# Designing a minibinder for a TlpA family protein disulfide reductase

The target is a TlpA family protein disulfide reductase from Nevskiaceae.

Target sequence: MRWRSAAAALMWVSGAALALGTGELPPDLVAQDHNGTTQRPQDYRGRVLYIDFWASWCAPCLQELPALQRLYAERAPRGFAVLAINVDTRRSDAQRLLDRLQLSFPIVFDPDGVWPERFALPGMPTGYLIGRNGRVRHVQVGFREGDLATLELAIDQALEESP

Starting binder sequence: EEKLSAAELSALNRIIFRILRKLEKQMHRLFPDRDEDNPEYRWLRQKLSFLYQLLGKNGDPEEILEAFRELVIRIKARKRRQ

Folding the sequences together gives this model.
């Protein structure tokens, strides 16, 4: 077997397949959140789910999280859910910020980086808006001016869809 | 022209992100106490944090690559001193 051809095909397929885009299913993963509750993206079928990847050292993430909390609080009665994946290699670094941020959505601590590897994250922050049918509807990479409005529109559009 | 498309830059950034996760693990094996008062550890952590943030902003590819090269050189040099 030609190693270079197989390596190139694996990298191309891995990049394309692991770079979740609109219409794809998220990886089939399971973890415990900070309250000990089991979290699986597939268990959110029927709700609109935003999976957010963040770290304590990521300044744009820290700007994003309060905004995401507001969107969550306003839209949770309509079926909007958030699952925040923390990628700090030491939980105490994240916990210091969580004590100040007063977030009410579930946090999964993933110091081994299983979730970012399976999602093939292109950077930080990154978030995946998953529609009621369990498929990715929007991928938010970074957090720049205008990104919040774009995300808010995408969330509201996903909430308007029937399961 | 040697410019990469937006899709090519995104793919490169995903590869760099994956490598940075591995370098972070190596860094923490070299500094298991993660002592923020150790200036060598602090510099490495600050550089790593800068890279993750710049990747998340789709920052200037030349800036990303230069910072990435600097980080790799420093980690390799520290490993040789072990």
């Amino acid at each position: 077997m030609r190693w270079r051809s197989a390596a190139a095909a694996l990298m191309w397929v891995s990049g394309a397949a692991l770079a979740l885009g609109t219409g794809e299913l998220p990886p089939d993963l399971v973890a415990q959140d900070h309250n000990g509750t089991t979290q699986r993206p597939q268990d959110y079928r029927g709700r609109v789910l935003y999976i957010d990847f963040w770290a304590s050292w990521c300044a744009p993430c820290l700007q994003e999280l309060p905004a995401l909390q507001r969107l969550y609080a306003e839209r949770a009665p309509r079926g909007f859910a958030v699952l925040a994946i923390n990628v700090d290699t030491r939980r105490s670094d994240a916990q210091r910020l969580l004590d100040r941020l007063q977030l009410s959505f579930p946090i999964v601590f993933d110091p081994d980086g299983v979730w970012p590897e399976r999602f093939a994250l292109p950077g930080m922050p990154t978030g995946y808006l998953i529609g009621r049918n369990g498929r990715v509807r929007h991928v938010q990479v970074g957090f720049r001016e205008g990104d919040l409005a774009t995300l808010e529109l995408a969330i509201d559009q996903a909430l308007e869809e029937s399961p | 022209e040697e410019k990469l498309s937006a899709a090519e830059l995104s793919a490169l950034n995903r590869i760099i992100f994956r490598i940075l996760r591995k370098l972070e693990k190596q860094m923490h094996r070299l500094f298991p106490d993660r002592d923020e008062d150790n200036p060598e550890y602090r510099w490495l952590r600050q550089k790593l944090s800068f890279l993750y943030q710049l990747l998340g902003k789709n920052g200037d590819p030349e800036e990303i690559l230069e910072a990435f090269r600097e980080l790799v050189i420093r980690i390799k040099a520290r490993k040789r001193r072990q």

All structures and outcomes here are computed by comparing predicted interfaces, and none has been measured.

## Trial 1: R14->M/R18->Q/Y52->E

With R14->M/R18->Q/Y52->E, the binder is predicted to bind worse than the starting design. Originally, R14 and R18 in its first helix lie against the target's A120 to P122 and E117, respectively, while Y52 in its second helix rests on the target's W57. The model cannot place the variant reliably, and any of the three replacements could be responsible.

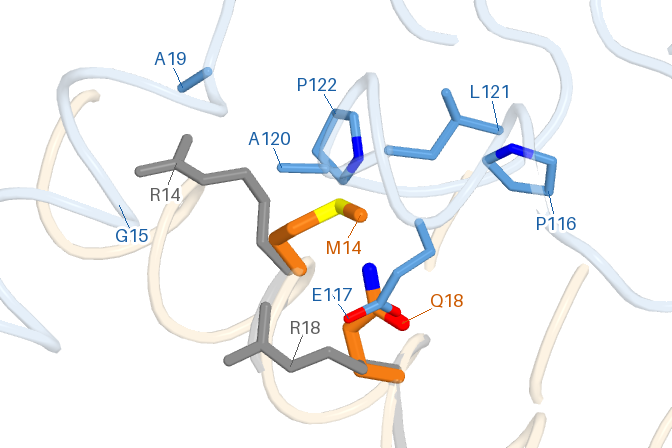
R14->M and R18->Q overlaid on the earlier pose near target E117 and A120 to P122, with old side chains gray, new ones orange and target residues blue. Only one of the repeated predictions is pictured each time, with dashes for its possible hydrogen bonds; the text follows the consensus of the predictions, so the two can differ.

## Trial 2: A7->E/R14->L/R34->P

A7->E/R14->L/R34->P leaves predicted binding about the same. In the first helix, E7 only grazes the target's M11, and L14 keeps the contact with target A120 but gives up L121 and P122. In the binder's loop, proline removes a positive charge beside the target's R90 while still touching it. Gains and losses may cancel, and the starting design stays.

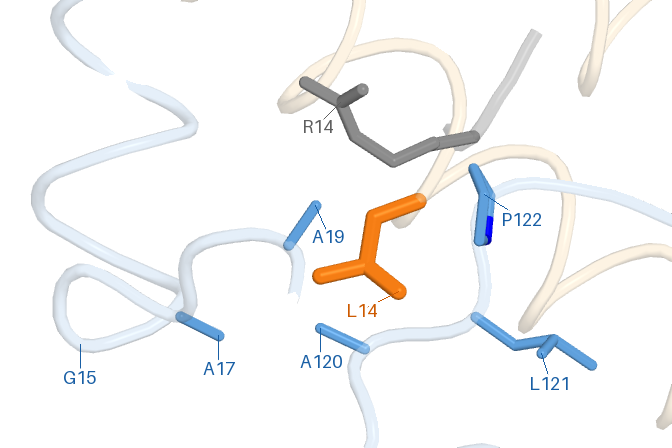
R14->L beside target A120, L121 and P122.

## Trial 3: R21->Y/R34->K/G56->M

By the model, R21->Y/R34->K/G56->M makes binding less likely, and no dependable pose emerges. Tyrosine may be unable to reproduce the hydrogen bond from binder R21 to the backbone of target V87. Lysine keeps a positive charge in the loop that faced target R90, and methionine adds bulk where the second helix skims the target's G123 and M124. Their separate effects are unknown.

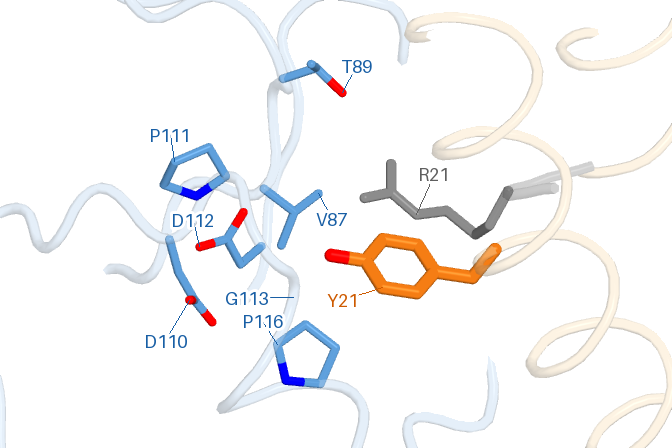
R21->Y near target V87, T89 and P111.

## Trial 4: F17->D

The single replacement F17->D is predicted to bind worse. F17, in the binder's first helix, sits against the target's L121, G123 and M124, a largely nonpolar patch. Aspartate gives no reliable pose, plausibly because it removes the ring and brings a charge that is costly to shield from water.

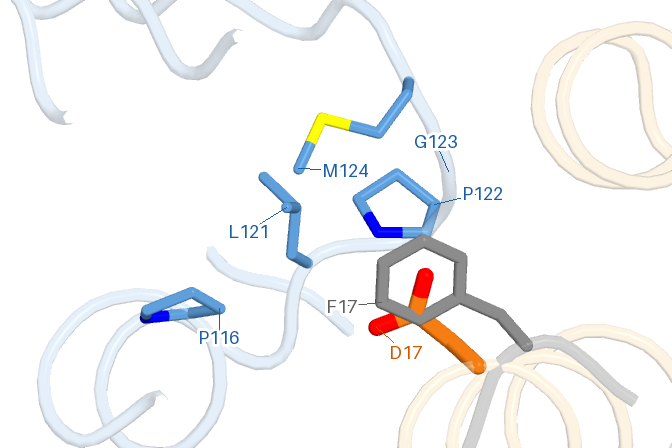
F17->D beside target L121, G123 and M124.

## Trial 5: Y52->R

Y52->R also makes the design less likely to bind, by the model. The binder's tyrosine lies against target W57, and with arginine the complex no longer has a well-defined arrangement. Arginine can pair with tryptophan in other settings, so this site seems to prefer a neutral aromatic ring, which would also fit the result with glutamate in trial 1.

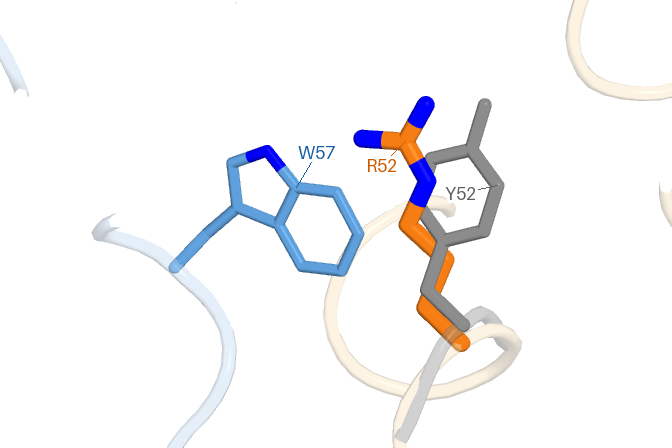
Y52->R overlaid on the earlier pose beside target W57.

## Trial 6: F17->E/S49->V

The pair F17->E/S49->V is predicted to bind worse, and its position on the target is uncertain. Glutamate again offers a charge in place of the ring that met the target's L121 and M124. In the binder's second helix, valine lacks the hydroxyl with which S49 hydrogen-bonds to the backbone of target W57. Either change could be costly.

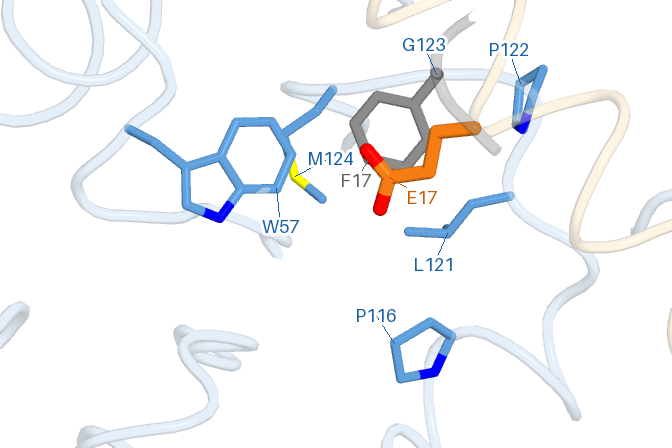
F17->E near target W57, L121 and M124.

## Trial 7: G56->Y

For G56->Y, the prediction is worse binding. The binder's glycine sits just within reach of the target's G123, M124, V141 and G142, and tyrosine leaves the model without a convincing complex. There is probably little room here for a large side chain, a reading consistent with methionine in trial 3.

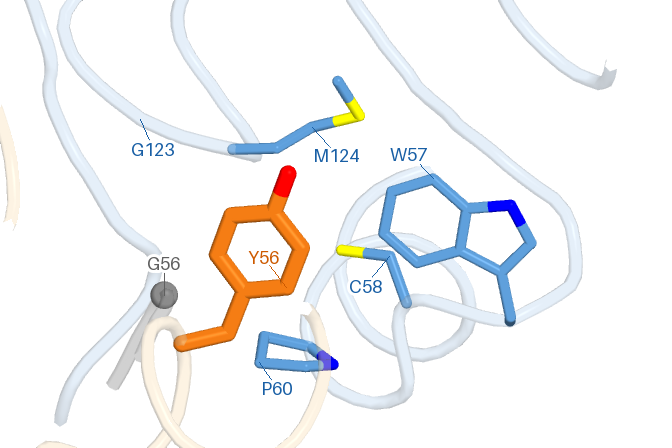
G56->Y near target W57, P60, G123 and M124.

## Trial 8: F17->Q/R45->N

The model finds F17->Q/R45->N less likely to bind and settles on no trustworthy pose. Glutamine is uncharged, but its polar amide seems a poor match for the target's L121 and M124. Asparagine also shortens R45, in the binder's second helix, which brushed the target's S56 and W57, so position 17 cannot take all the blame.

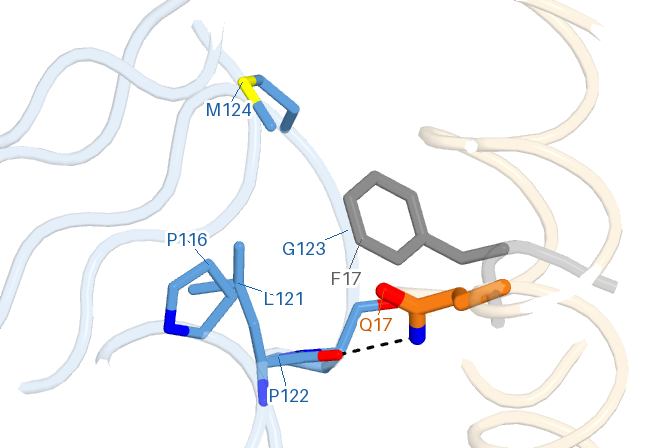
F17->Q beside target L121, G123 and M124.

## Trial 9: K57->E

K57->E makes little difference to predicted binding. Lysine in the binder's second helix hardly reaches the target's R144, whereas glutamate lies against it, and binder L48 gains contact with target W57. The opposite charges look attractive, but no salt bridge appears. The replacement is not carried forward.

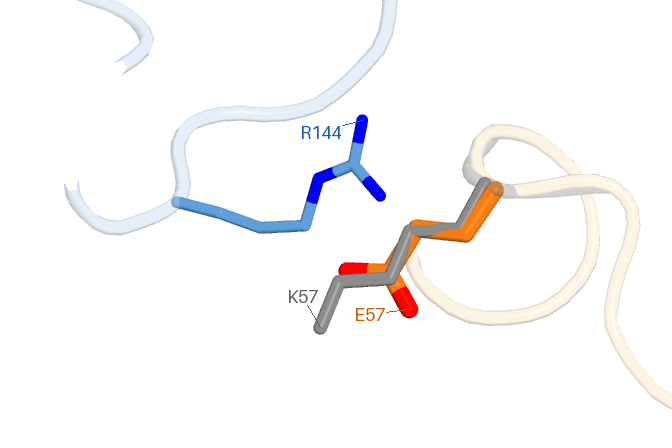
K57->E beside target R144, with the old binder overlaid on the new pose.

## Trial 10: R21->N

With R21->N alone, the design is predicted to bind worse. The binder's arginine donates a hydrogen bond to the backbone of target V87, and the variant cannot be positioned with confidence. Asparagine is a donor too, but a much shorter one. Together with tyrosine in trial 3, this suggests a need for arginine's long, flexible reach and charged tip.

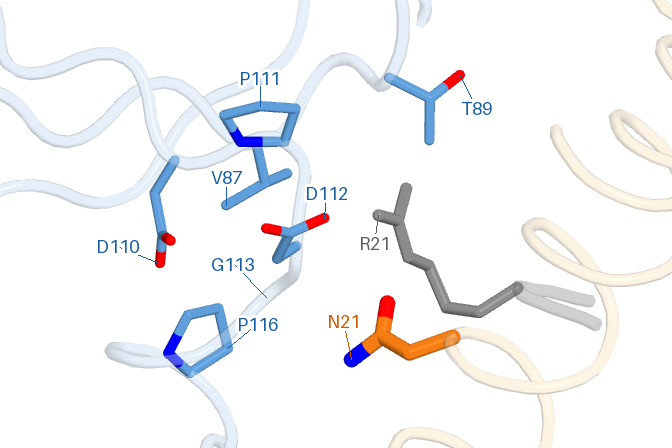
R21->N near target V87, T89 and P111.

## Trial 11: N13->Y/R18->H

Predicted binding is essentially unchanged by N13->Y/R18->H. In the binder's first helix, N13 grazed target P122 and R18 touched target E117, but neither new side chain holds a steady contact. Elsewhere, binder R34 meets target D93 and binder L48 meets target W57. The two lost contacts appear dispensable in this setting, and the starting design remains the best design so far.

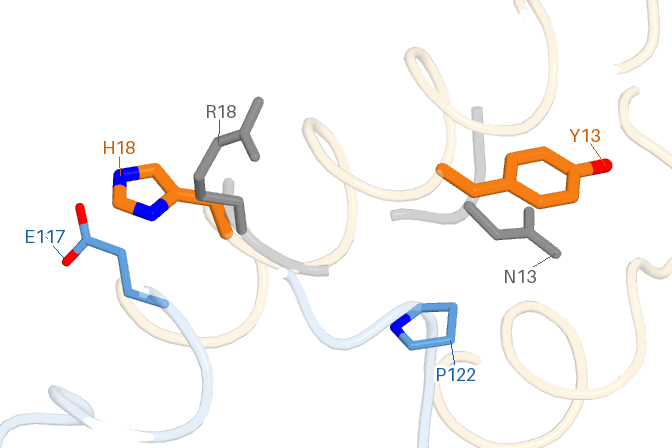
R18->H and N13->Y near target E117 and P122.

## Trial 12: F17->L/E24->Q

F17->L/E24->Q is less likely to bind, by the model, which offers no dependable pose. Leucine keeps binder position 17 nonpolar, but its shorter, branched shape may fit the target's L121 and M124 less well. Glutamine removes the charge of binder E24, which lightly touched the target's W57 and T89. The trial cannot separate these explanations.

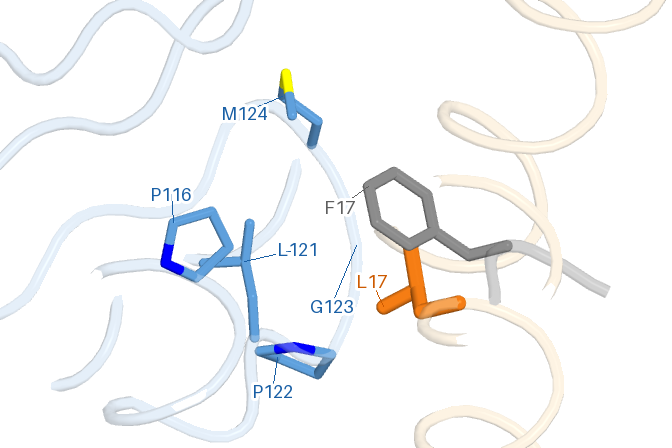
F17->L beside target L121, G123 and M124.

## Trial 13: S10->T/R14->L/R34->P

The combination S10->T/R14->L/R34->P is predicted to bind better and becomes the best design so far. In the binder's first helix, S10 only skimmed target P122, whereas T10 rests on the target's L18 and A19. L14 sits among the target's A16, E117 and A120, and P34 meets its R90 and R96 without a repelling charge. Binder R21 adds a hydrogen bond to the backbone of target P111, while F17 loses the target's L121 and M124.

Trial 2 shared L14 and P34 without a gain. Threonine's extra methyl group may therefore help against this nonpolar stretch, although E7 could instead have masked a benefit in that trial.

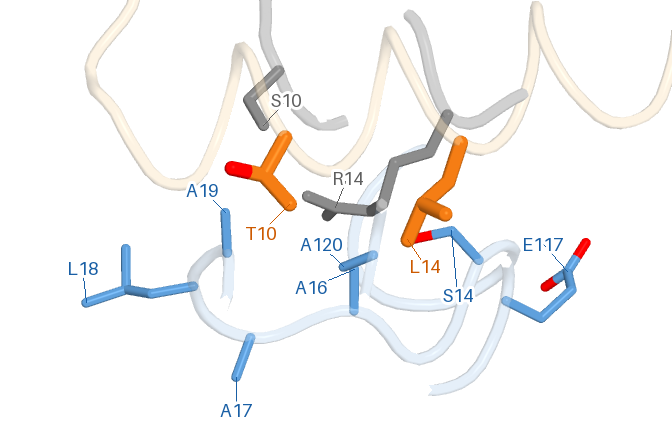
R14->L and S10->T near target A16, L18, A19, E117 and A120, with the old binder overlaid on the new pose.

## Trial 14: F17->M/H28->N

Added to that design, F17->M/H28->N is predicted to bind far better, and both replacements are carried forward. M17 touches target P116, as F17 did just before. Further along the binder's first helix, N28 keeps histidine's hydrogen bond to target T89 and adds hydrogen bonds with target R90, one involving backbone. Binder E36 gains a salt bridge to target R96, though L4, I15 and P32 lose contacts.

A compact amide that both donates and accepts hydrogen bonds seems well suited to this polar target loop. Neither replacement is tested alone, so the credit belongs to the pair.

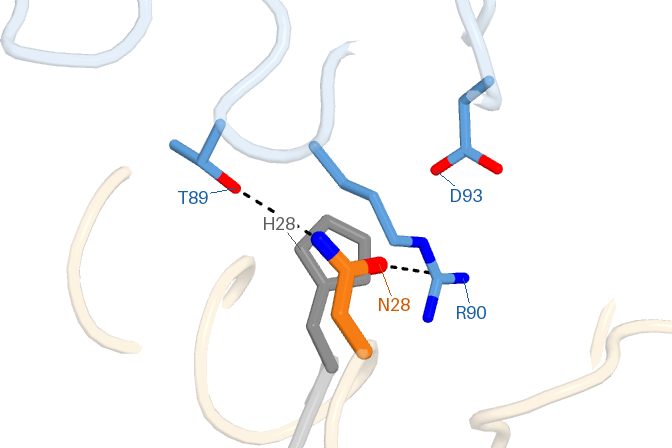
H28->N beside target T89, R90 and D93.

## Trial 15: M17->W

M17->W is predicted to bind far worse than the best design so far. Tryptophan keeps the contact with target P116 and adds L121 and M124. However, binder T10 loses target A19, L14 loses target A120, and E36 loses its salt bridge to target R96. The bulky ring may shift the binder, gaining local contact at the expense of the wider fit. Methionine stays.

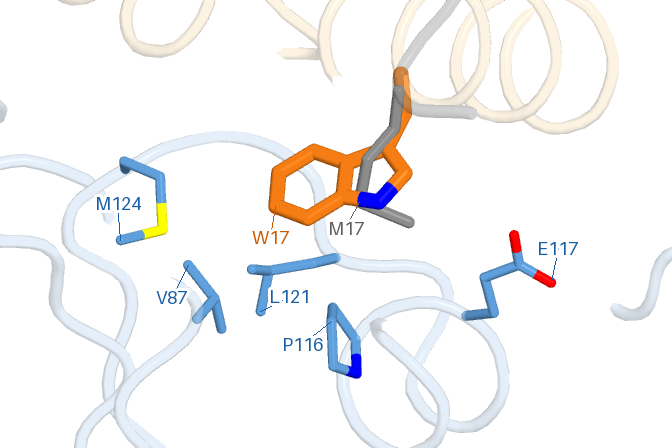
M17->W among target P116, L121 and M124.

## Trial 16: E36->R

By the model, E36->R makes binding more likely, and it is kept. Glutamate in the binder's loop formed salt bridges with the target's R96 and R100, while arginine has no lasting target contact, so local contacts do not explain the gain. Elsewhere, binder Y41 gains a hydrogen bond to target D93 and Y52 forms a backbone-to-backbone one with target M124, while M17 leaves target P116. A small repositioning may be what helps.

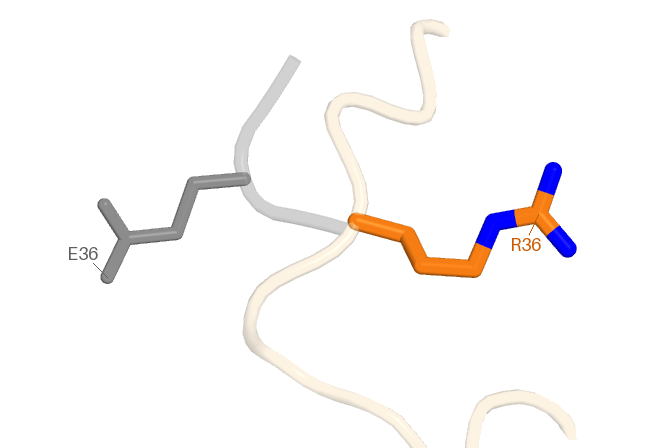
E36->R with the old binder overlaid on the new pose and no target residue close enough to be drawn.

## The best design overall

The best design carries S10->T/R14->L/F17->M/H28->N/R34->P/E36->R. It is predicted to bind far better than the starting design, and the model is confident in its interface.

Final binder sequence: EEKLSAAELTALNLIIMRILRKLEKQMNRLFPDPDRDNPEYRWLRQKLSFLYQLLGKNGDPEEILEAFRELVIRIKARKRRQ

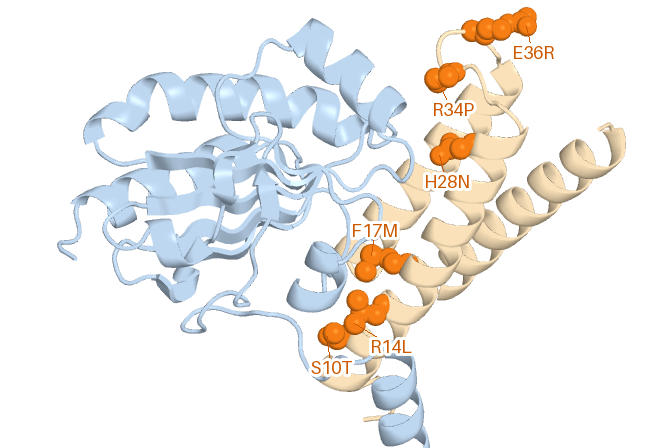
The whole final complex, with the target pale blue, the binder pale orange and side chains that differ from the start as orange spheres.

## What this target wants from a binder

Along the binder's first helix, the predictions favor modest side chains with nonpolar surface: T10 against the target's L18 and A19, L14 against its A16 and A120, and M17 against its L121. Position 17 appears sensitive to shape as well as polarity. Methionine and phenylalanine are accommodated, tryptophan and aspartate each fare worse alone, and glutamate, glutamine and leucine fare worse in combinations.

Further along, the predictions favor hydrogen bonding. Binder R21 reaches the backbone of the target's V87 and P111, and N28 engages its T89 and R90. Proline at loop position 34 avoids a like charge beside target R90. The support for T10, L14, N28 and P34 comes only from combined replacements.

On the second helix, the predictions favor an aromatic Y52 against the target's W57 and M124, and glycine at 56, whose backbone bonds to that of target P122. Binder R45, L48 and S49 also surround target W57 in the final model, though none is tested alone.

The changes to avoid, by these predictions, are charge or excess bulk at binder position 17, a shorter side chain at 21, charge at 52 and bulk at 56. Pairing opposite charges is no guarantee of a gain: glutamate at 57 makes little difference, and the model prefers arginine at 36 even though it gives up salt bridges.